The target is a molybdenum cofactor biosynthesis protein from Chloroflexota.

Target sequence: MKIMKNNKNLYYSIITSSDRCAAGDMHDKSGELIEKIMKSSKFSLHSRVILPDEFSLLENQLIEFFDDERISLILTTGGTGLSKRDVIPEVTEKLIERKIPGISEIMRIESYKNNKMSILSRSVSGVKNNTLIINLPGSPNAIQENLNILISSIEHAVEIIMDSHTGNHPQ

Starting minibinder sequence: MSLEEELERLEERIERAWRELFGSKKGPEIVVDPEDPDDEDPEERQIRMYKRLLKRLEALAEEKRRREEEKQ

Folding the sequences together gives this model.
């Protein structure tokens, strides 16, 4: 059973996958924007991590987050395009137990209204253990649009995942 | 050793491994929420996360050195 404090009782983490951000050559505007938007949600930030586009580093960090029972939501940004260095979808697919294709589909469809290249996104969303993961796009504008559309659905999805354990969490 | 001293030493080791792997002085960044009242120990959590990252970076650096020796 989770212990509730104050107004927030769910944790989330952010991973920015970007060689340039990790090297210090670019400021992580997208990760900061996610954190800012999520302040109005039911989630408290566990951590925000900037990593290069390296499969093994991304995989290890995701495993660490999935294994942390406090973390109910993982949001990634970057690494969903067609570059050989864009590996977040493949790392995510390797780790998740169940896919939620509708989340990624609606993000592509809604973003297409303003940017036709959104159909090239390889974003994945799914569940492992009791944790929801969503690959968000890399640009701040697309993040703002997608989170505005999704945040209520994300909160409900996490509540559904947690409700199978509410009050009866295995000891 | 204080948690601040331990963190500083971890950050130095991470920067060293990072430069060997990628050539950059700046490396990965981990930010934890210091203001969350539910966080039982944000400094200890950050240190734990950096220790795990360092272990992985050192393994990658060792693998890279091994592959380069095989090419010689």
């Amino acid at each position: 059973m989770k212990i509730m404090k104050n107004n927030k009782n769910l944790y989330y983490s952010i991973i920015t996958s970007s060689d340039r951000c990790a090297a210090g050559d670019m400021h992580d505007k997208s990760g900061e924007l996610i954190e800012k938007i999520m302040k109005s949600s039911k989630f408290s930030l566990h951590s925000r991590v900037i990593l290069p586009d390296e499969f093994s580093l991304l995989e290890n960090q995701l495993i660490e987050f999935f294994d942390d029972e406090r973390i109910s939501l993982i949001l990634t940004t970057g690494g969903t395009g067609l570059s050989k260095r864009d590996v977040i979808p493949e790392v995510t697919e390797k780790l998740i137990e169940r896919k939620i294709p509708g989340i990624s589909e609606i993000m592509r469809i809604e973003s297409y209204k303003n940017n036709k290249m959104s159909i090239l996104s390889r974003s994945v969303s799914g569940v492992k253990n009791n944790t929801l993961i969503i690959n968000l796009p890399g640009s701040p504008n697309a993040i703002q649009e997608n989170l505005n559309i999704l945040i209520s659905s994300i909160e409900h999805a996490v509540e559904i995942i947690m409700d199978s354990h509410t009050g009866n969490h295995p000891q | 050793m204080s948690l601040e001293e331990e963190l500083e030493r971890l950050e130095e080791r991470i920067e060293r491994a990072w430069r060997e792997l990628f050539g950059s002085k700046k490396g990965p960044e981990i930010v934890v929420d210091p203001e969350d009242p539910d966080d039982e120990d944000p400094e200890e959590r950050q240190i734990r996360m950096y220790k795990r990252l360092l272990k992985r970076l050192e393994a990658l650096a060792e693998e890279k050195r091994r592959r380069e020796e095989e090419k010689q």

Nothing here was measured: every structure and every effect on binding is a computed prediction.

## Variant 1: E29D

When E29D was introduced into the starting design, the first baseline, predicted binding was weakened. Binder Glu29, in the loop leading into a strand, had lain against target Ile50 and shared a backbone hydrogen bond with it. Aspartate kept the charge on a shorter side chain, perhaps too short to cover Ile50, but the complex was modelled too uncertainly to tell.

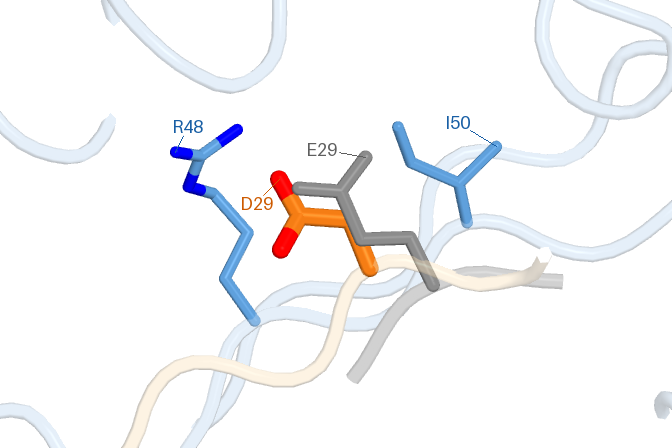
E29D near target Arg48 and Ile50, with the old side chain gray, the new one orange and target residues blue. Dashes in these pictures mark polar contacts in a single prediction; the description keeps to bonds found in a majority of the models.

## Variant 2: I30V+V31N

The I30V+V31N variant was predicted to bind far less strongly. In the binder's strand, Ile30 had rested on target Val49, while Val31 hydrogen-bonded to target Arg48, backbone to backbone. No reliable binding arrangement emerged for the variant. Valine offers less hydrophobic surface than isoleucine, and asparagine favors strands less than valine, so either edit could have disturbed the pairing.

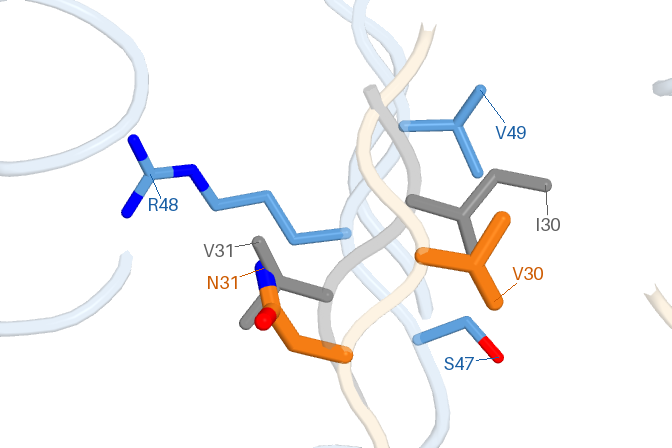
I30V+V31N beside target Ser47, Arg48 and Val49.

## Variant 3: P37I+R56N

The P37I+R56N variant's affinity was estimated to be far higher than the baseline's. In the binder's loop, Pro37 had made no lasting contact, whereas Ile37 nestled against target Tyr11, His46 and Arg70. In the second helix, Arg56 had leaned on target Leu57; the shorter Asn56 met target Asn60 and hydrogen-bonded to it.

Binder Asp36 lost its hold on Tyr11, and binder Arg45 no longer sat near the like-charged Arg70. New packing, the hydrogen bond and reduced repulsion could all have contributed, so neither edit could take sole credit. Both entered the baseline.

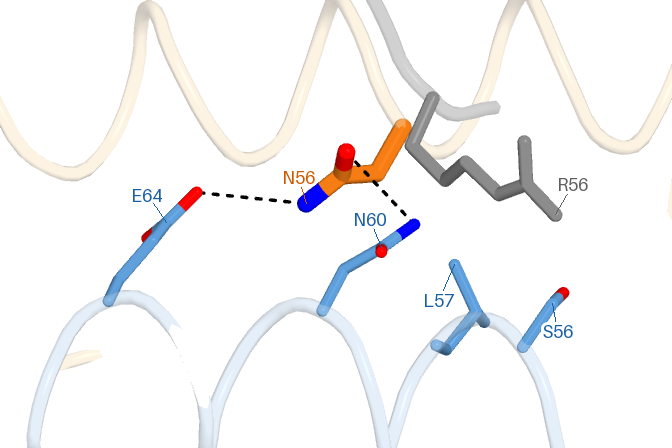
R56N among target Ser56, Leu57, Asn60 and Glu64.

## Variant 4: K26A

With K26A, predicted binding stayed level. Binder Lys26, in the loop after the first helix, had touched target Ala23 and Gly24; alanine reached only Ala23. The lysine's length and charge apparently added little, and the edit was not kept.

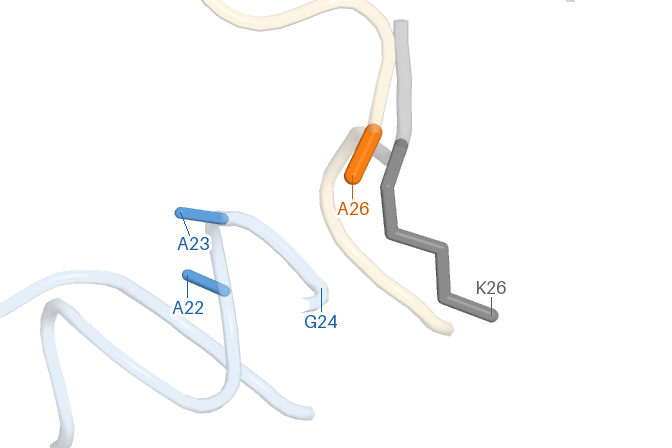
K26A beside target Ala22, Ala23 and Gly24.

## Variant 5: W18Y

Introducing W18Y improved predicted binding. In the binder's first helix, tyrosine sat against target Ala22 and Pro52 just as tryptophan had, while binder Lys26 lost touch with target Ala23. The smaller ring may have fitted this nonpolar patch more comfortably, though the contacts did not show why. The edit joined the baseline.

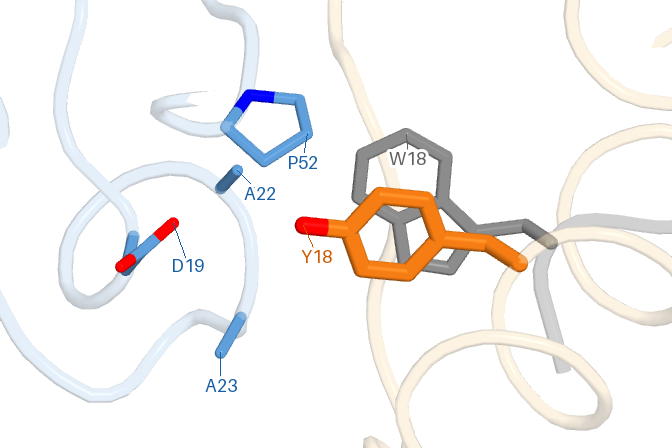
W18Y with target Asp19, Ala22, Ala23 and Pro52.

## Variant 6: E35D

The E35D variant probably bound about as strongly as the baseline. Neither acid at this binder loop position held a persistent contact with the target. Binder Pro28 came to rest on target Pro52 without evident benefit, and Glu35 stayed.

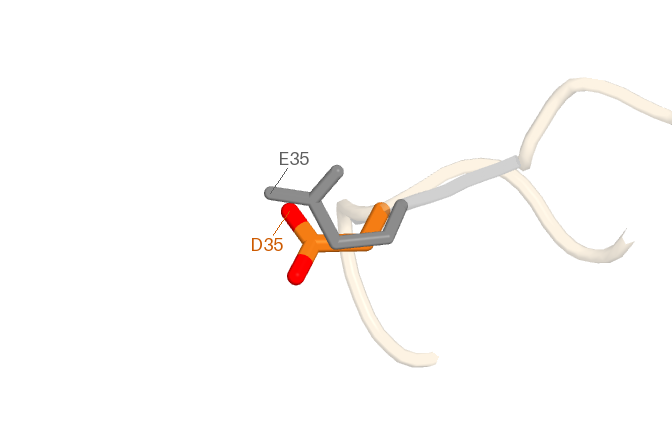
E35D, with no target residue close enough to be drawn.

## Variant 7: I37G

The I37G variant's affinity was estimated to be close to the baseline's. Binder Ile37 had lain against target Tyr11, His46 and Arg70, but glycine only grazed target Lys8 and Tyr11. Binder Asp33 also lost a backbone hydrogen bond to His46, and binder Arg45 again approached Arg70.

That these changes cost so little suggested that the isoleucine's packing was dispensable. The gain in variant 3 may have owed more to Asn56 or to removing the proline. Ile37 was retained.

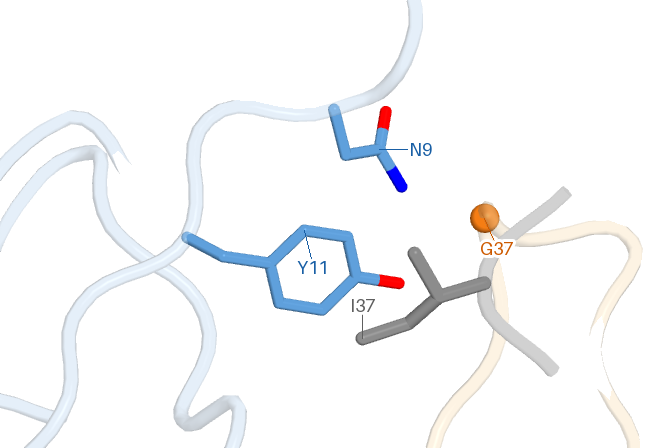
I37G near target Asn9 and Tyr11, with the old binder laid onto the new pose.

## Variant 8: F22M

Given F22M, computed binding held steady. Phe22, in the binder's first helix, had covered target Pro52 and Glu54, whereas the flexible methionine merely brushed target Glu54 and Arg85. Binder Pro28 picked up Pro52 and binder Lys26 regained target Ala23, which may have compensated. The baseline kept Phe22.

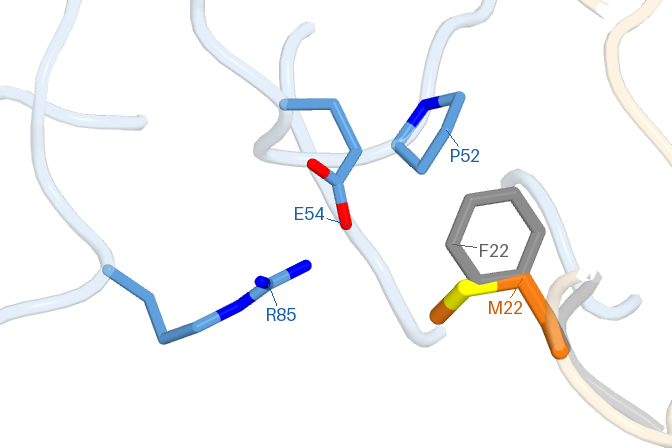
F22M near target Pro52, Glu54 and Arg85.

## Variant 9: D33Y

When D33Y was introduced, predicted binding was essentially unchanged. Asp33, in the loop after the binder's strand, had touched target Leu45 and made a backbone hydrogen bond with target His46. Tyrosine kept the Leu45 contact and reached the target's Glu35, hydrogen-bonding to it. However, the His46 bond disappeared, and binder Val31 stopped resting on target Arg48. Gains and losses seemed to cancel, and the edit was dropped.

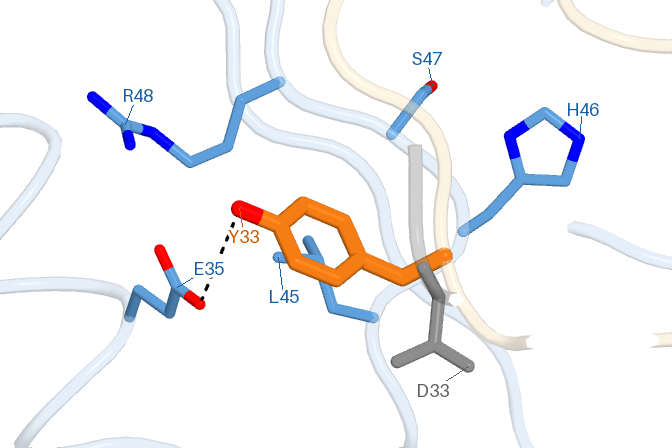
D33Y with target Glu35, Leu45, His46 and Arg48.

## Variant 10: S24L

The S24L variant was expected to bind less strongly. Serine and leucine at this binder loop position both touched target Ala23, so the contacts did not explain the loss. A small polar residue may suit the turn out of the first helix better than a bulky hydrophobic one. Ser24 remained.

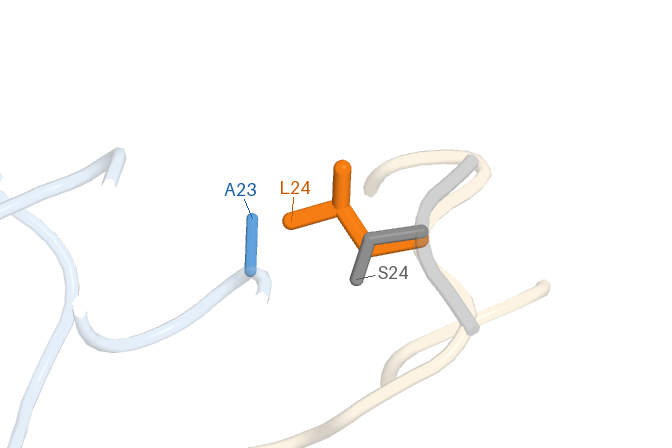
S24L beside target Ala23.

## Variant 11: F22R+K26P

The F22R+K26P variant's affinity was estimated to be far below the baseline's. Binder Phe22 had lain on target Pro52 and Glu54, and binder Lys26 on target Gly24; the variant could not be placed on the target with confidence.

Both positions had already tolerated an edit, so the nature of these replacements probably mattered. Arginine put a charge where nonpolar side chains had served, and proline restricted the loop's backbone. Their effects could not be separated, and neither was kept.

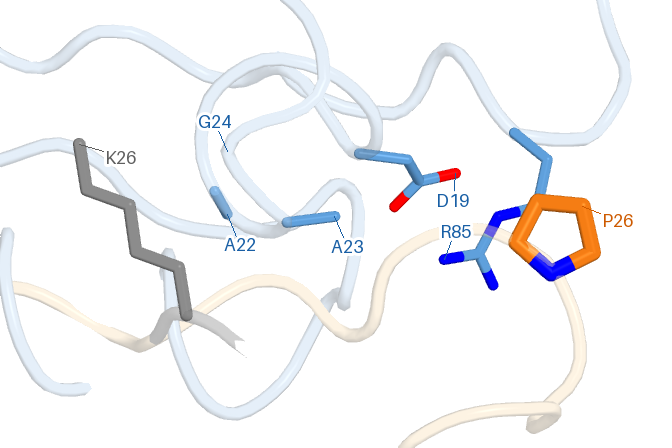
K26P near target Ala22, Ala23 and Gly24, with the variant laid onto the earlier design's pose.

## Variant 12: R52K

With R52K, modelled binding remained level. In the binder's second helix, lysine lay against target Glu64 as arginine had. Either long, positive side chain appeared to suit this acidic neighbor, and Arg52 stayed.

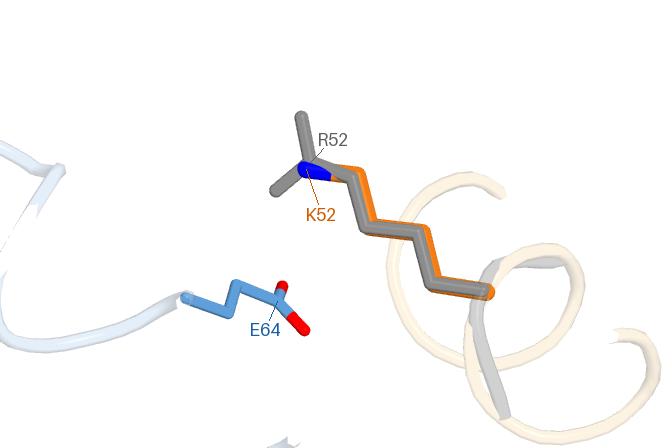
R52K beside target Glu64.

## Variant 13: L57Y

Introducing L57Y strengthened predicted binding. The binder's Leu57, in its second helix, had touched only the target's Leu57. Tyrosine kept that contact and extended to target Pro52, plausibly because its broad ring could span both nonpolar residues.

Binder Tyr18 meanwhile left Pro52 and hydrogen-bonded to the backbone of target Ala23, while binder Ser24 and Lys26 lost contact with target Ala23 and Gly24, respectively. This variant became the baseline.

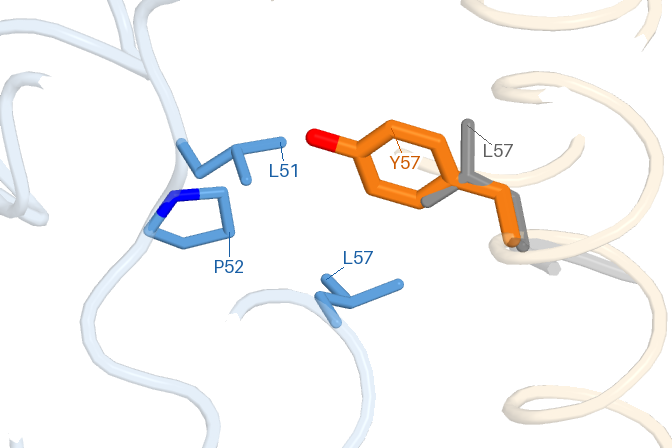
L57Y with target Leu51, Pro52 and Leu57.

## Variant 14: G27A+R52V

The G27A+R52V variant probably bound far less strongly. In the binder's loop, Ala27 preserved glycine's backbone hydrogen bond to target Ala22, and in the helix Val52 still touched target Glu64. Binder Arg48 even gained a salt bridge to target Asp68.

The contacts therefore left the drop unexplained. Alanine may have strained a loop shape that glycine adopts easily, while valine removed the positive charge near Glu64 and is a poor helix former. Neither edit was tested alone or carried forward.

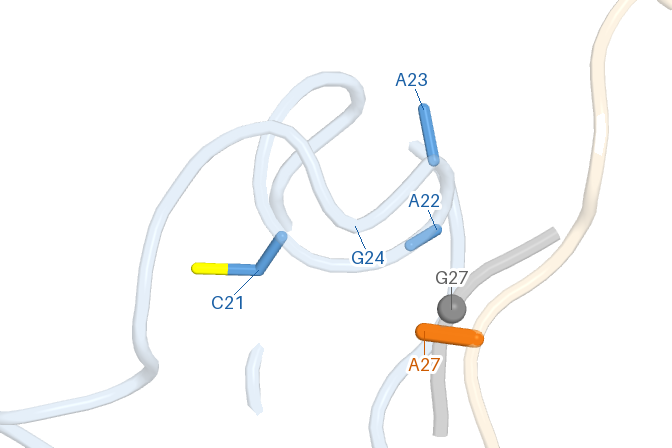
G27A near target Cys21, Ala22, Ala23 and Gly24.

## Variant 15: D36N+R45Y

The D36N+R45Y variant's affinity was estimated to be lower than the baseline's. Binder loop residue Asp36 had only skimmed target Tyr11; asparagine made a backbone hydrogen bond to it and lay against both it and target Ser44. In the second helix, Arg45 had rested on target His46 and hydrogen-bonded to its backbone. Tyr45 also bonded to His46 and reached target Arg70.

Elsewhere, binder Pro28 and Tyr57 gained target Ile50 and Leu51, respectively. However, binder Asp33 lost its backbone bond to His46, binder Ile37 left Arg70, and binder Met49 left target Ser47. These losses may have outweighed the gains, and both edits were discarded.

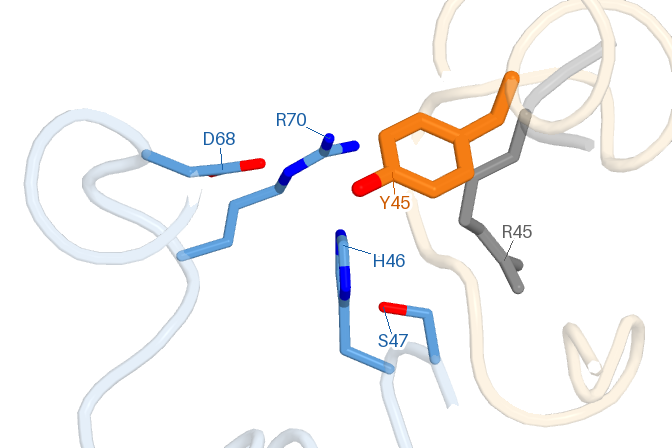
R45Y among target His46, Ser47, Asp68 and Arg70.

## Variant 16: V31I

Given V31I, predicted binding stayed about the same. Isoleucine preserved the binder strand's backbone hydrogen bond and packing with target Arg48. Both residues are beta-branched and favor strands, which probably made them interchangeable. Val31 was retained.

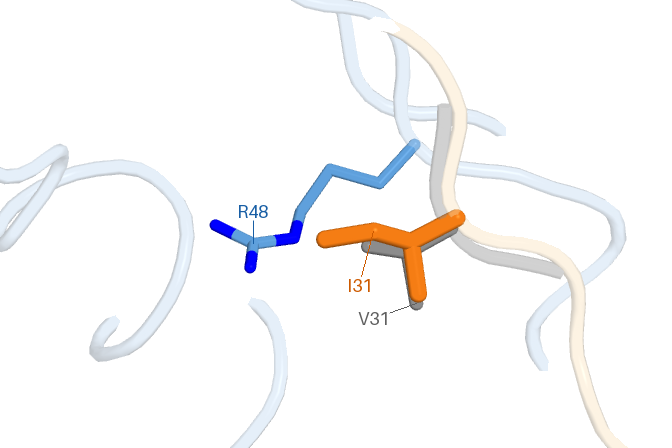
V31I beside target Arg48.

## Variant 17: Y18V

When Y18V was introduced, predicted binding weakened. Binder Tyr18 had rested on target Ala22 and hydrogen-bonded to the backbone of target Ala23. Valine made no sustained contact, and binder Gly27 lost its backbone bond to Ala22. New contacts from binder Lys26, Glu29 and Leu53 to target Ala23, Ile50 and Leu51, respectively, did not compensate. The position seemed to need an aromatic ring's reach, and Tyr18 stayed.

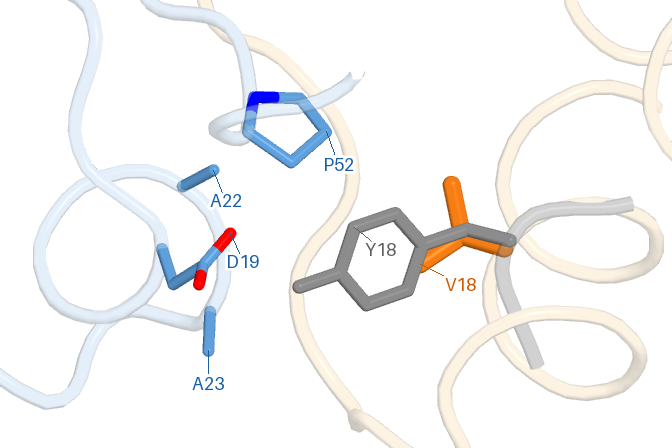
Y18V with target Asp19, Ala22, Ala23 and Pro52.

## Variant 18: D33G

The D33G variant was predicted to bind more strongly. Glycine gave up binder Asp33's contact with target Leu45 but kept the backbone hydrogen bond to target His46, and binder Glu35 gained a hydrogen bond to target Ser44. Since tyrosine here had brought no benefit, backbone freedom may have mattered more than side-chain contact, letting the loop settle against the target. The edit was kept.

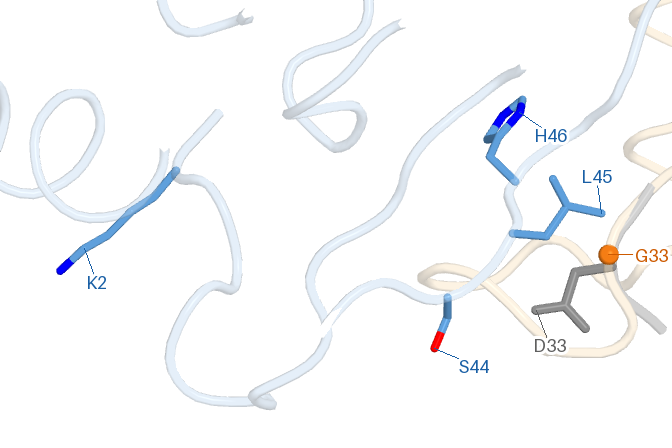
D33G near target Lys2, Ser44, Leu45 and His46.

## The final design

The best design overall carried W18Y+D33G+P37I+R56N+L57Y. It was predicted to bind far more strongly than the starting design, with a confidently modelled interface.

Final sequence: MSLEEELERLEERIERAYRELFGSKKGPEIVVGPEDIDDEDPEERQIRMYKRLLKNYEALAEEKRRREEEKQ

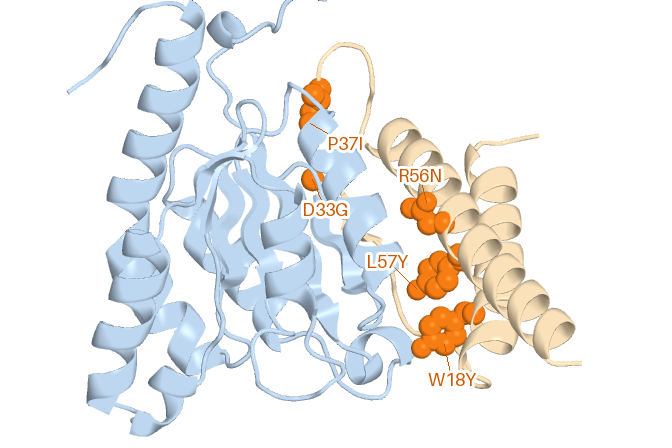
The final complex, with the target pale blue, the binder pale orange and side chains that differ from the start as orange spheres.

## What this target wants from a binder

The predictions favored a binder strand running along the target's, with backbone hydrogen bonds from binder Glu29, Val31 and Gly33 to target Ile50, Arg48 and His46. Binder Ile30 covered target Val49, position 31 accepted valine or isoleucine, and glycine did best at 33.

Around target Ala22, Ala23, Pro52 and Leu57, they favored tyrosines at binder positions 18 and 57, with phenylalanine or methionine at 22. The binder's second helix supplied Arg45 against target His46, Met49 against target Ser47 and Phe65, arginine or lysine at 52 beside target Glu64, and Asn56 between target Asn60 and Glu64. Binder Leu60 rested on target Glu54 and Leu57, and binder Asp38 formed a salt bridge with target Arg70, though neither these nor Met49 were varied. Binder positions 26, 35 and 37 tolerated smaller residues.

The predictions disfavored shortening binder Glu29, placing leucine at 24 or replacing the ring at 18 with valine. They also disfavored I30V+V31N, F22R+K26P, G27A+R52V and D36N+R45Y, although only as pairs.